# Substitutions in a Nanobody Directed at a Repressor

The target was a protein designated Repressor.

Target sequence: MSAILTPTKGESLLLHRRRKNLNQIEAAKEYDVHVDKYRDWEADRRLDDQPRRHLGELKPHEVCFLLRRRAGKTQREVAAALGCTRLWVIQMEDGKAPVERLREYWNI

Starting nanobody, numbered sequentially rather than by antibody convention: QLQLVESGGGLVQAGGSMRLSCAASRNSDIKYMGWHRQAPGKQRELVAKIVIGLTIYADSVKGRFTISRDNTKNTVYLQMNSLKVEDTAVYYCAARTFSSSGTYWGQGTQVTVSS

Backbone model:
Amino acid sequence: MSAILTPTKGESLLLHRRRKNLNQIEAAKEYDVHVDKYRDWEADRRLDDQPRRHLGELKPHEVCFLLRRRAGKTQREVAAALGCTRLWVIQMEDGKAPVERLREYWNI
Amino acid sequence: QLQLVESGGGLVQAGGSMRLSCAASRNSDIKYMGWHRQAPGKQRELVAKIVIGLTIYADSVKGRFTISRDNTKNTVYLQMNSLKVEDTAVYYCAARTFSSSGTYWGQGTQVTVSS
């Protein structure tokens, strides 16, 4: 089976900063913009001069993270559906725990 | 309950193209839509699915088939190009929702690829 997910420009910024372990304030400094502008970029609310990061192949935990955000689900909601803690969902989406339960939840 | 209605099947010559459609009866909280197929004497197998914008293909159809979804019409499409005799099967639309643990299935549509 082969899988394809193309991130938006905002999603590419979000994933790039997560790979670097940066918060939005720190990421905004790298672009020399105010954090409010950076937040709008990440959310695809501001499209003018919005940058794109080239991420290569997305990691399994990153795919699960994007799917949850696109579905409009909170980590608390996914945790409830899995019968686990919110912290465990956070760790899986951060790549700090195995993602098999999340992949089962998403049918991927 | 969610109902799925397939259309677009039929007879086509090898090398040809065909497009299947599957309309969902309501705009529900759909997590997954996809296509499975079952050839005579074979088990039903996944062909392609779309999960919140993530597309997944069986290796046997990669590069020849394309799944897409029109959220405004609650409809999923399977564009099938470069068809082979071995693609002959009944094609079933499938969907899953966030609120249900089960899979909803359409009635199936026959695709026959002749040499």
């Amino acid at each position: 089976m082969s899988a394809i997910l193309t991130p938006t420009k905002g999603e590419s910024l979000l994933l790039h900063r997560r790979r670097k372990n940066l918060n939005q304030i720190e990421a905004a400094k790298e672009y020399d913009v105010h954090v409010d502008k950076y937040r709008d970029w990440e959310a695809d609310r501001r499209l003018d001069d919005q940058p794109r990061r080239h991420l290569g192949e997305l990691k399994p935990h990153e795919v699960c993270f994007l799917l949850r955000r696109r579905a409009g689900k909170t980590q608390r909601e996914v945790a409830a559906a899995l019968g686990c803690t919110r912290l465990w969902v956070i760790q899986m989406e951060d790549g700090k725990a195995p993602v098999e339960r999340l992949r089962e939840y998403w049918n991927i | 309950q969610l109902q799925l209605v397939e259309s677009g099947g039929g007879l086509v010559q090898a090398g040809g193209s065909m497009r299947l459609s599957c309309a969902a009866s309501r705009n529900s909280d759909i997590k997954y839509m996809g296509w499975h197929r079952q050839a005579p004497g074979k088990q039903r197998e996944l062909v392609a699915k779309i999960v919140i914008g993530l597309t997944i293909y069986a290796d046997s159809v990669k590069g020849r088939f394309t799944i897409s979804r029109d959220n405004t019409k609650n409809t999923v499409y399977l564009q099938m190009n470069s068809l082979k005799v071995e693609d002959t099967a009944v094609y079933y639309c499938a969907a899953r929702t966030f609120s249900s643990s089960g899979t909803y299935w359409g009635q199936g549509t026959q695709v026959t690829v002749s040499s």

All structures and binding effects described here were computed, not measured, and would need confirmation by experiment.

## Trial 1: L54I, T55W and F98M

In the starting binder, L54 lay against target A3, I4, L5, V63, L67 and I108, T55 hydrogen-bonded to the target's I4 backbone, and F98 touched target K73, Y105 and W106. Modeling suggested that L54I, T55W and F98M together greatly loosened binding. The variant could not be placed reliably on the target, and no single substitution could be blamed. The starting design remained the incumbent.

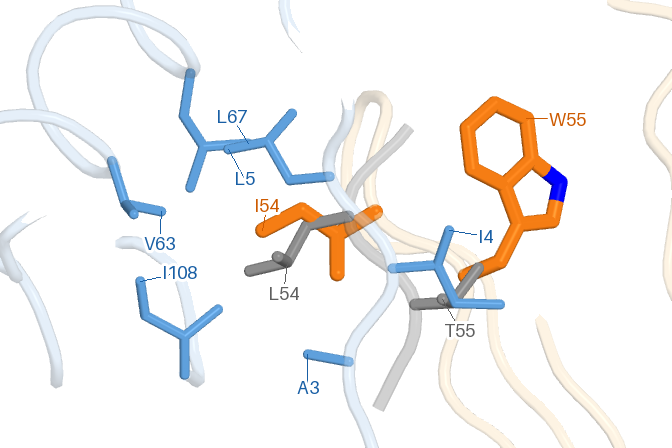
L54I and T55W near target A3, I4, L5, V63, L67 and I108, with old side chains gray, new ones orange and target residues blue. Only one of the repeated predictions is pictured each time, with dashes for its possible hydrogen bonds; only those that persist from model to model count as bonds in the text.

## Trial 2: G53D

G53D added a carboxylate in CDR2, where glycine had only grazed target I4, L5 and R70. The variant was predicted to be a stronger binder than the incumbent. The aspartate rested against target R70 and formed a salt bridge with it, while binder I52 gained contact with target L67. Charge pairing probably explained the gain, and G53D was carried forward.

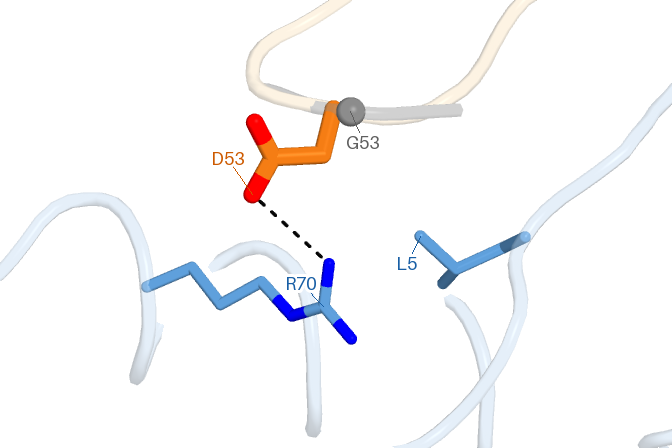
G53D beside target L5 and R70.

## Trial 3: I56Y

I56Y put an aromatic ring in place of an isoleucine that touched target M1, A3 and I108. Relative to the incumbent, it seemed in the model to strongly disfavor complex formation. Tyrosine kept those partners, but binder D59 lost its hydrogen bond to the target's M1 backbone, while binder K62 gained one to target S2. The larger ring may have displaced the target's N-terminus.

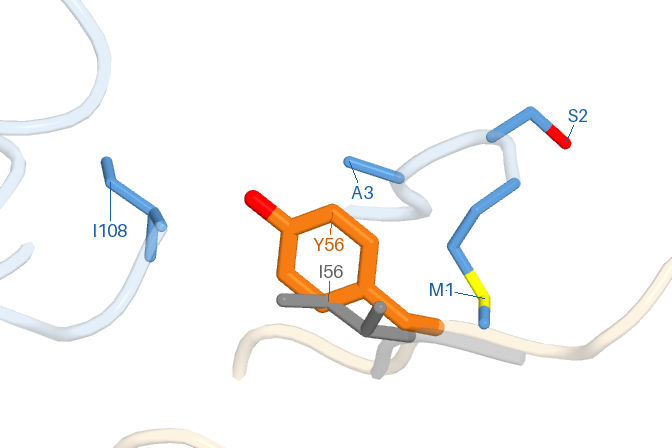
I56Y with target M1, S2, A3 and I108.

## Trial 4: V51L, D53N and A58D

V51L altered a contact with target W106 and I108, D53N removed the charge facing target R70, and A58D replaced an alanine that skimmed target M1. The model indicated severely impaired binding compared with the incumbent. No dependable complex emerged. Loss of the salt bridge was a plausible cost, but could not be separated from the other changes.

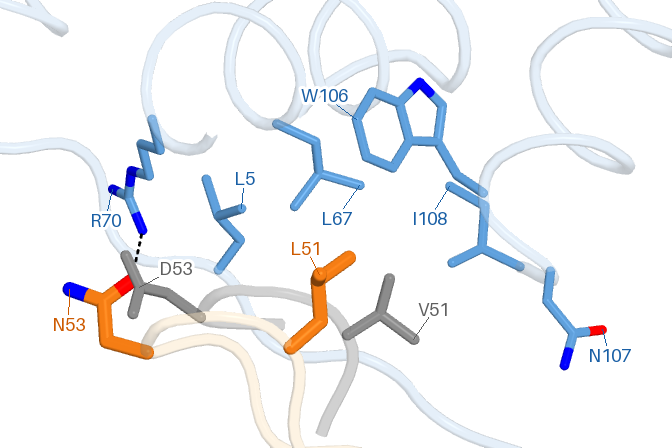
V51L and D53N with target L5, L67, R70, W106, N107 and I108.

## Trial 5: G102S

G102S changed a CDR3 glycine that had no lasting contact with the target. The substitution was predicted to be roughly neutral for binding. Serine found no stable partner either, which probably explained the tolerance, and the incumbent was retained.

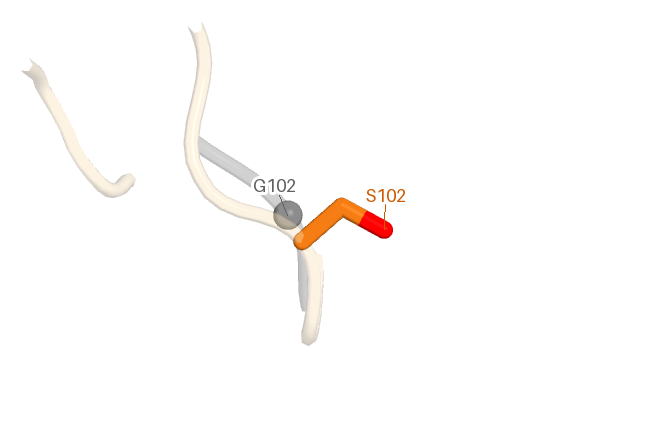
G102S, with no target residue near enough to be drawn.

## Trial 6: T55P

T55P replaced a threonine whose backbone hydrogen-bonded to that of target I4. Per the model, it probably lowered affinity relative to the incumbent. Proline lost that bond and merely brushed target S2 and A3. Binder L54, I56 and D59 also lost their links to target I108, A3 and M1, respectively. Proline lacks an amide hydrogen and constrains the backbone, so it likely disrupted pairing with the target's strand.

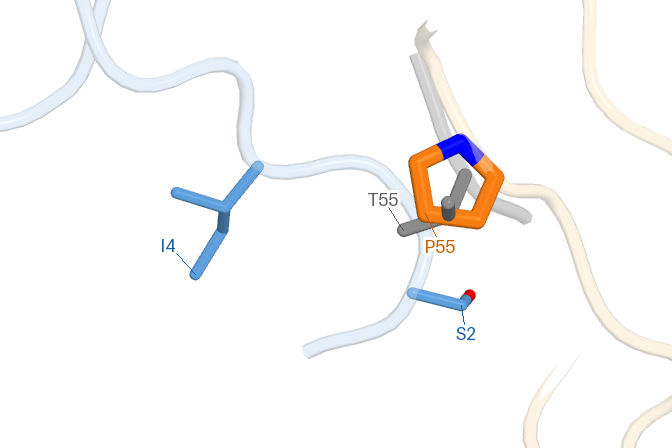
T55P beside target S2 and I4.

## Trial 7: V51L

V51L, now made alone, lengthened the side chain lying against target W106 and I108. The calculations suggested that it greatly loosened binding versus the incumbent, and they gave no reliable bound arrangement. Since both residues are hydrophobic, size or shape was the likely problem. This substitution alone could have accounted for the loss in trial 4.

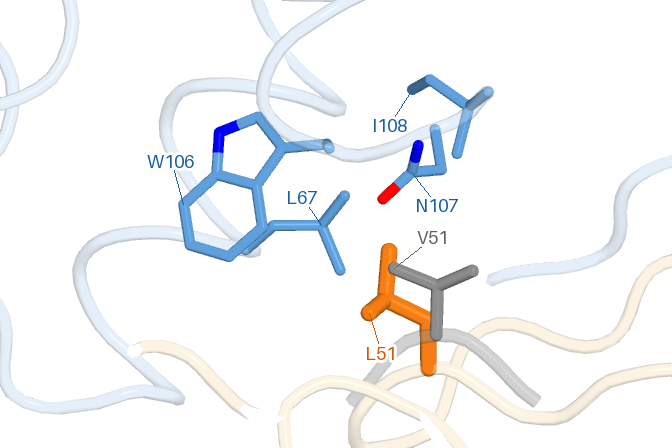
V51L with target L67, W106, N107 and I108.

## Trial 8: T55N

T55N placed an amide side chain on the residue whose backbone paired with target I4. The variant was computed to be a weaker binder than the incumbent. The backbone hydrogen bond survived, so the contacts did not explain the decline. Asparagine's lower preference for strand conformations may have contributed.

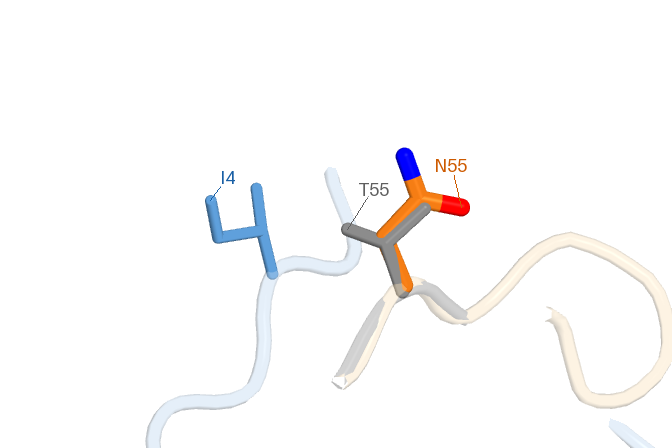
T55N beside target I4.

## Trial 9: I56H

I56H introduced a polar ring where isoleucine met target M1, A3 and I108. Compared with the incumbent, it appeared to strongly disfavor the predicted complex. Histidine retained only target A3, and binder F98 lost contact with target Y105. Together with I56Y, this suggested that the site accommodated an aliphatic side chain better than a flat ring.

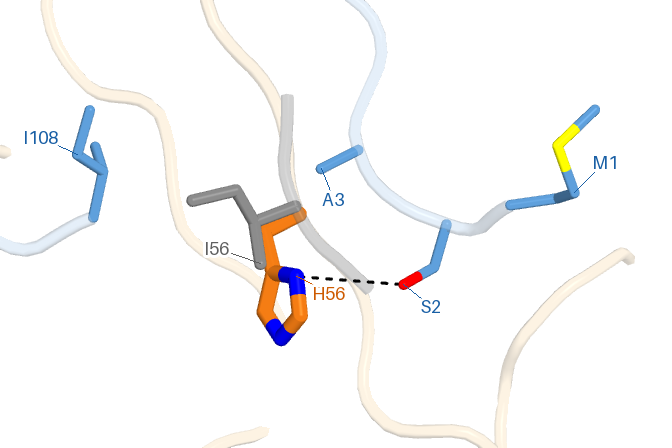
I56H with target M1, S2, A3 and I108.

## Trial 10: T55N, I56S and Y57L

T55N, I56S and Y57L changed consecutive CDR2 residues. The outer two had made backbone hydrogen bonds with target I4 and S2, and the middle one had touched target M1, A3 and I108. The prediction was impaired binding relative to the incumbent. Both bonds disappeared, and serine reached only target M1. Binder L54 also lost target I4 and I108, and binder D59 its bond to target M1. The strand pairing had apparently frayed.

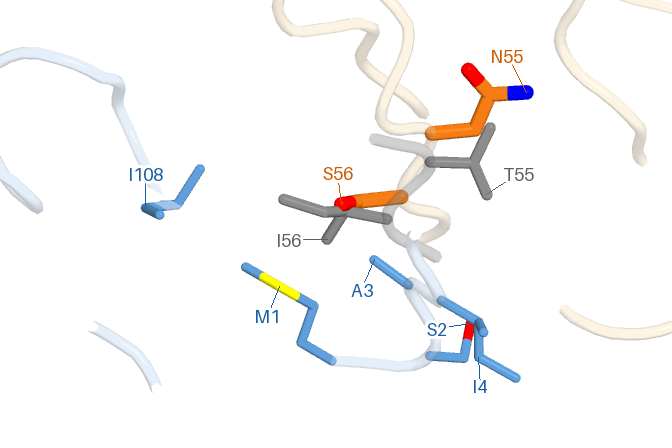
I56S and T55N with target M1, S2, A3, I4 and I108.

## Trial 11: L54Q

L54Q replaced the leucine nestled among target A3, I4, L5, L67 and I108. Applied to the incumbent, it was predicted to be highly detrimental to binding, and the variant's position on the target was uncertain. Glutamine's amide would probably have had to shed water among nonpolar side chains that offered no hydrogen bonds in return.

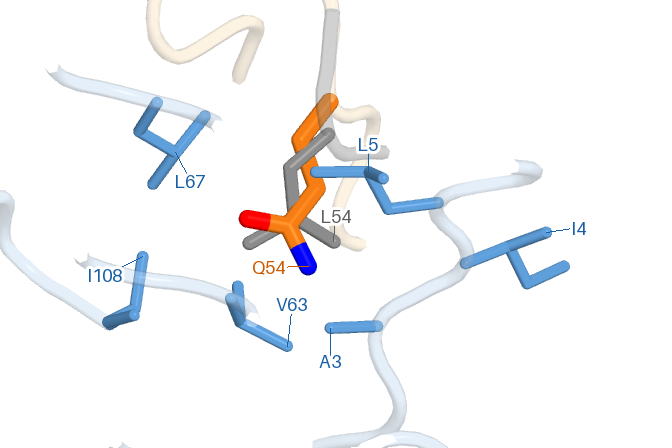
L54Q with target A3, I4, L5, V63, L67 and I108.

## Trial 12: Y57F

Y57F removed the hydroxyl from a tyrosine whose backbone hydrogen-bonded to target S2. According to the model, it probably did little to affinity. Phenylalanine preserved the backbone bond, suggesting that the hydroxyl was dispensable. The incumbent kept Y57.

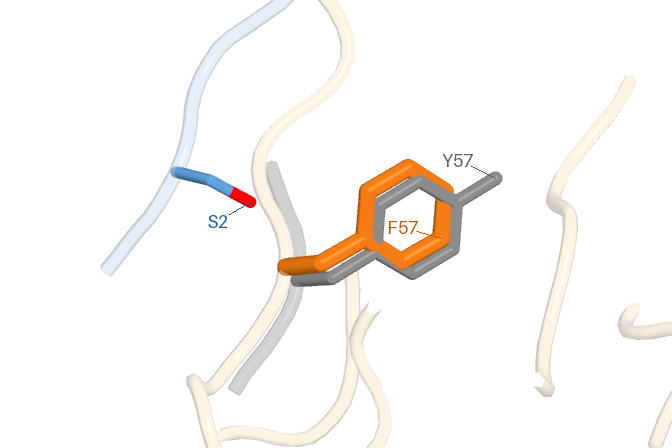
Y57F beside target S2.

## Trial 13: Y32T, I52P and I56L

Y32T shortened a CDR1 residue lightly touching target N107. I52P altered the contact with target L67, R70, A71 and W106, and I56L that with target M1, A3 and I108. Modeling suggested that the combination bound far more loosely than the incumbent. No trustworthy complex was obtained. Proline may have distorted CDR2, although its effect was not isolated.

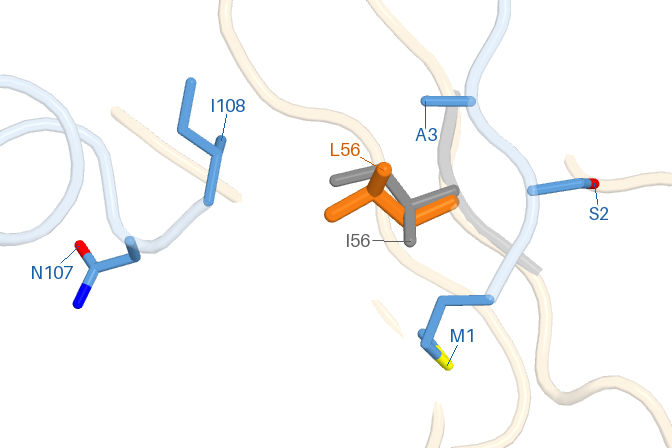
I56L, with the variant laid onto the earlier design's pose, near target M1, S2, A3, N107 and I108.

## Trial 14: T55L, S100N and S101P

T55L changed the residue paired with target I4, while S100N and S101P changed CDR3 serines without persistent target contacts. The variant was predicted to bind more strongly than the incumbent. Leucine kept the backbone bond and the CDR3 pair still had no regular partners, so the contacts left the gain unexplained. All three substitutions were carried forward, joining G53D in the new incumbent.

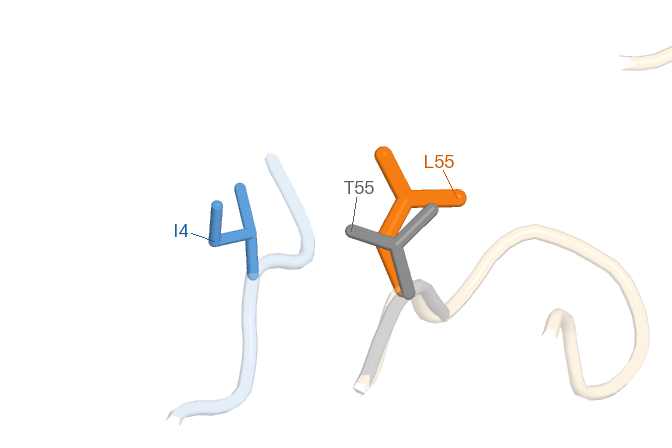
T55L beside target I4.

## Trial 15: K49Q, I52L and F98M

K49Q replaced a lysine hydrogen-bonded to the target's N107 backbone. I52L reshaped the side chain against target L67, R70, A71 and W106, and F98M removed the ring against target K73, Y105 and W106. Relative to the incumbent, the set seemed to strongly disfavor complex formation, and no convincing binding mode was computed. All three positions had engaged the target's C-terminal segment, so their costs may have compounded.

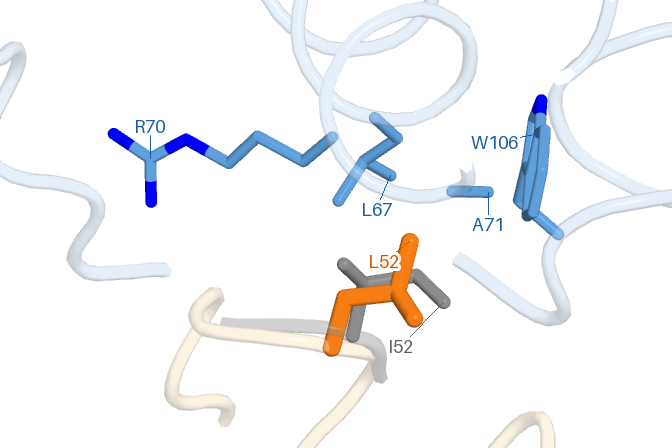
I52L with target L67, R70, A71 and W106.

## Trial 16: L55I, I56L and N100S

L55I and I56L shifted side-chain branching at the residues paired with target I4 and touching target M1, A3 and I108, respectively. N100S reverted a position with no enduring contact. The model returned impaired binding versus the incumbent. The backbone bond persisted, but binder L56 no longer reached target I108. That lost contact was a plausible cause, though not an isolated one.

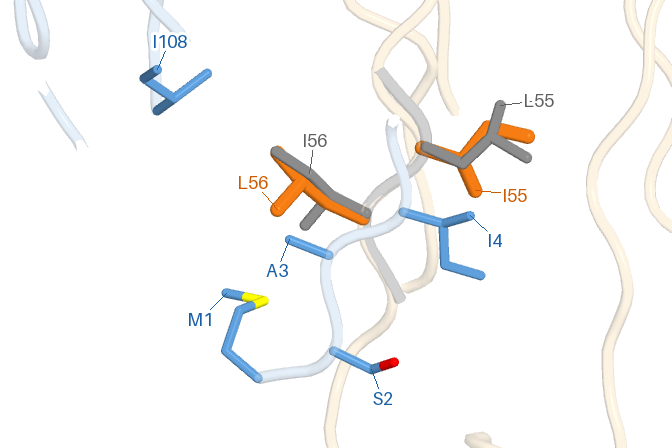
I56L and L55I with target M1, S2, A3, I4 and I108.

## Trial 17: L54M

L54M put an unbranched side chain where leucine contacted target A3, I4, L5, V63, L67 and I108. It was predicted to be about neutral for binding, and the incumbent stood. Methionine held only target L5, V63 and L67. Set beside L54Q, this suggested that nonpolar character mattered more here than retaining every contact.

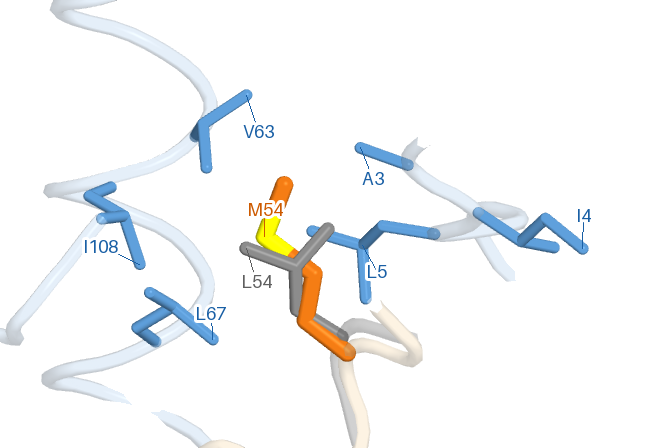
L54M with target A3, I4, L5, V63, L67 and I108.

## Trial 18: Y32F, N100S and P101S

Y32F removed the hydroxyl from a ring resting on target N107, while N100S and P101S restored serines at positions lacking stable contacts. Per the model, affinity probably stayed much the same, and the incumbent was kept. Phenylalanine still met target N107, although binder I56 lost target A3. Tolerance of both reversions pointed to T55L as the likely source of the gain in trial 14, unless Y32F had masked a loss.

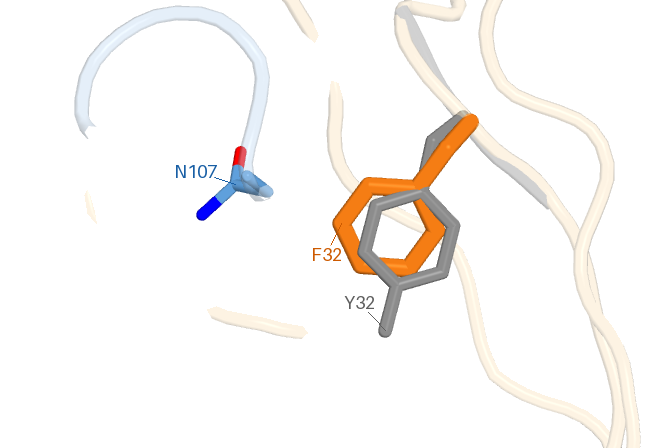
Y32F beside target N107.

## Trial 19: D53K

D53K reversed the charge of the residue salt-bridged to target R70. The modeled complex suggested much looser binding than the incumbent's. Lysine made only glancing contact with target I4 and R70, and binder I52 lost target W106. Attraction had probably given way to repulsion, consistent with the result of G53D.

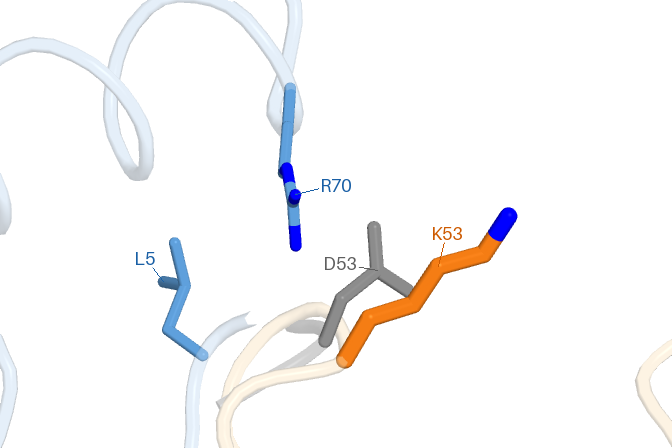
D53K beside target L5 and R70.

## The final design and what the predictions favored

The best design came from trial 14 and carried G53D, T55L, S100N and S101P. It was predicted to bind far better than the starting nanobody, with a confidently modeled interface.

Final sequence: QLQLVESGGGLVQAGGSMRLSCAASRNSDIKYMGWHRQAPGKQRELVAKIVIDLLIYADSVKGRFTISRDNTKNTVYLQMNSLKVEDTAVYYCAARTFSNPGTYWGQGTQVTVSS

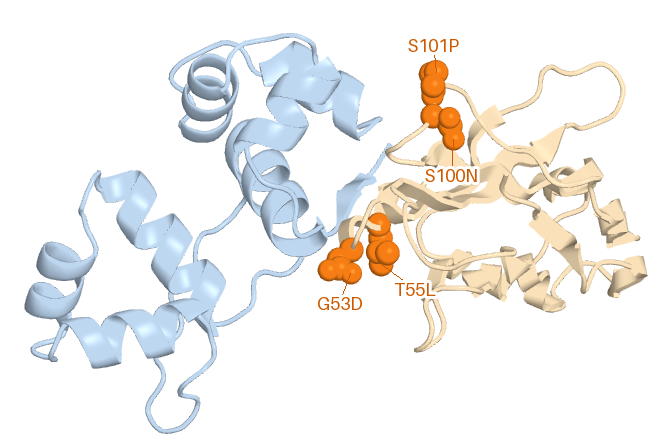
The final complex, with the target pale blue, the binder pale orange and side chains that differ from the start as orange spheres.

CDR2 carried most of the interface. The predictions favored aspartate at binder position 53, opposite target R70, and leucine or methionine at 54, against target L5, V63 and L67. They preferred compact valine at 51, beside target W106 and I108, and isoleucine at 56, between target M1, A3 and I108. They also favored intact backbone pairing of binder positions 55 and 57 with target I4 and S2, probably best served by leucine at 55, with tyrosine or phenylalanine at 57. Binder K49, I52 and F98 engaged the target's C-terminal segment, but were varied only in combinations, leaving their individual requirements unresolved.

The predictions argued against leucine at binder position 51, positive charge at 53, a polar amide at 54, proline or asparagine at 55, and aromatic rings at 56.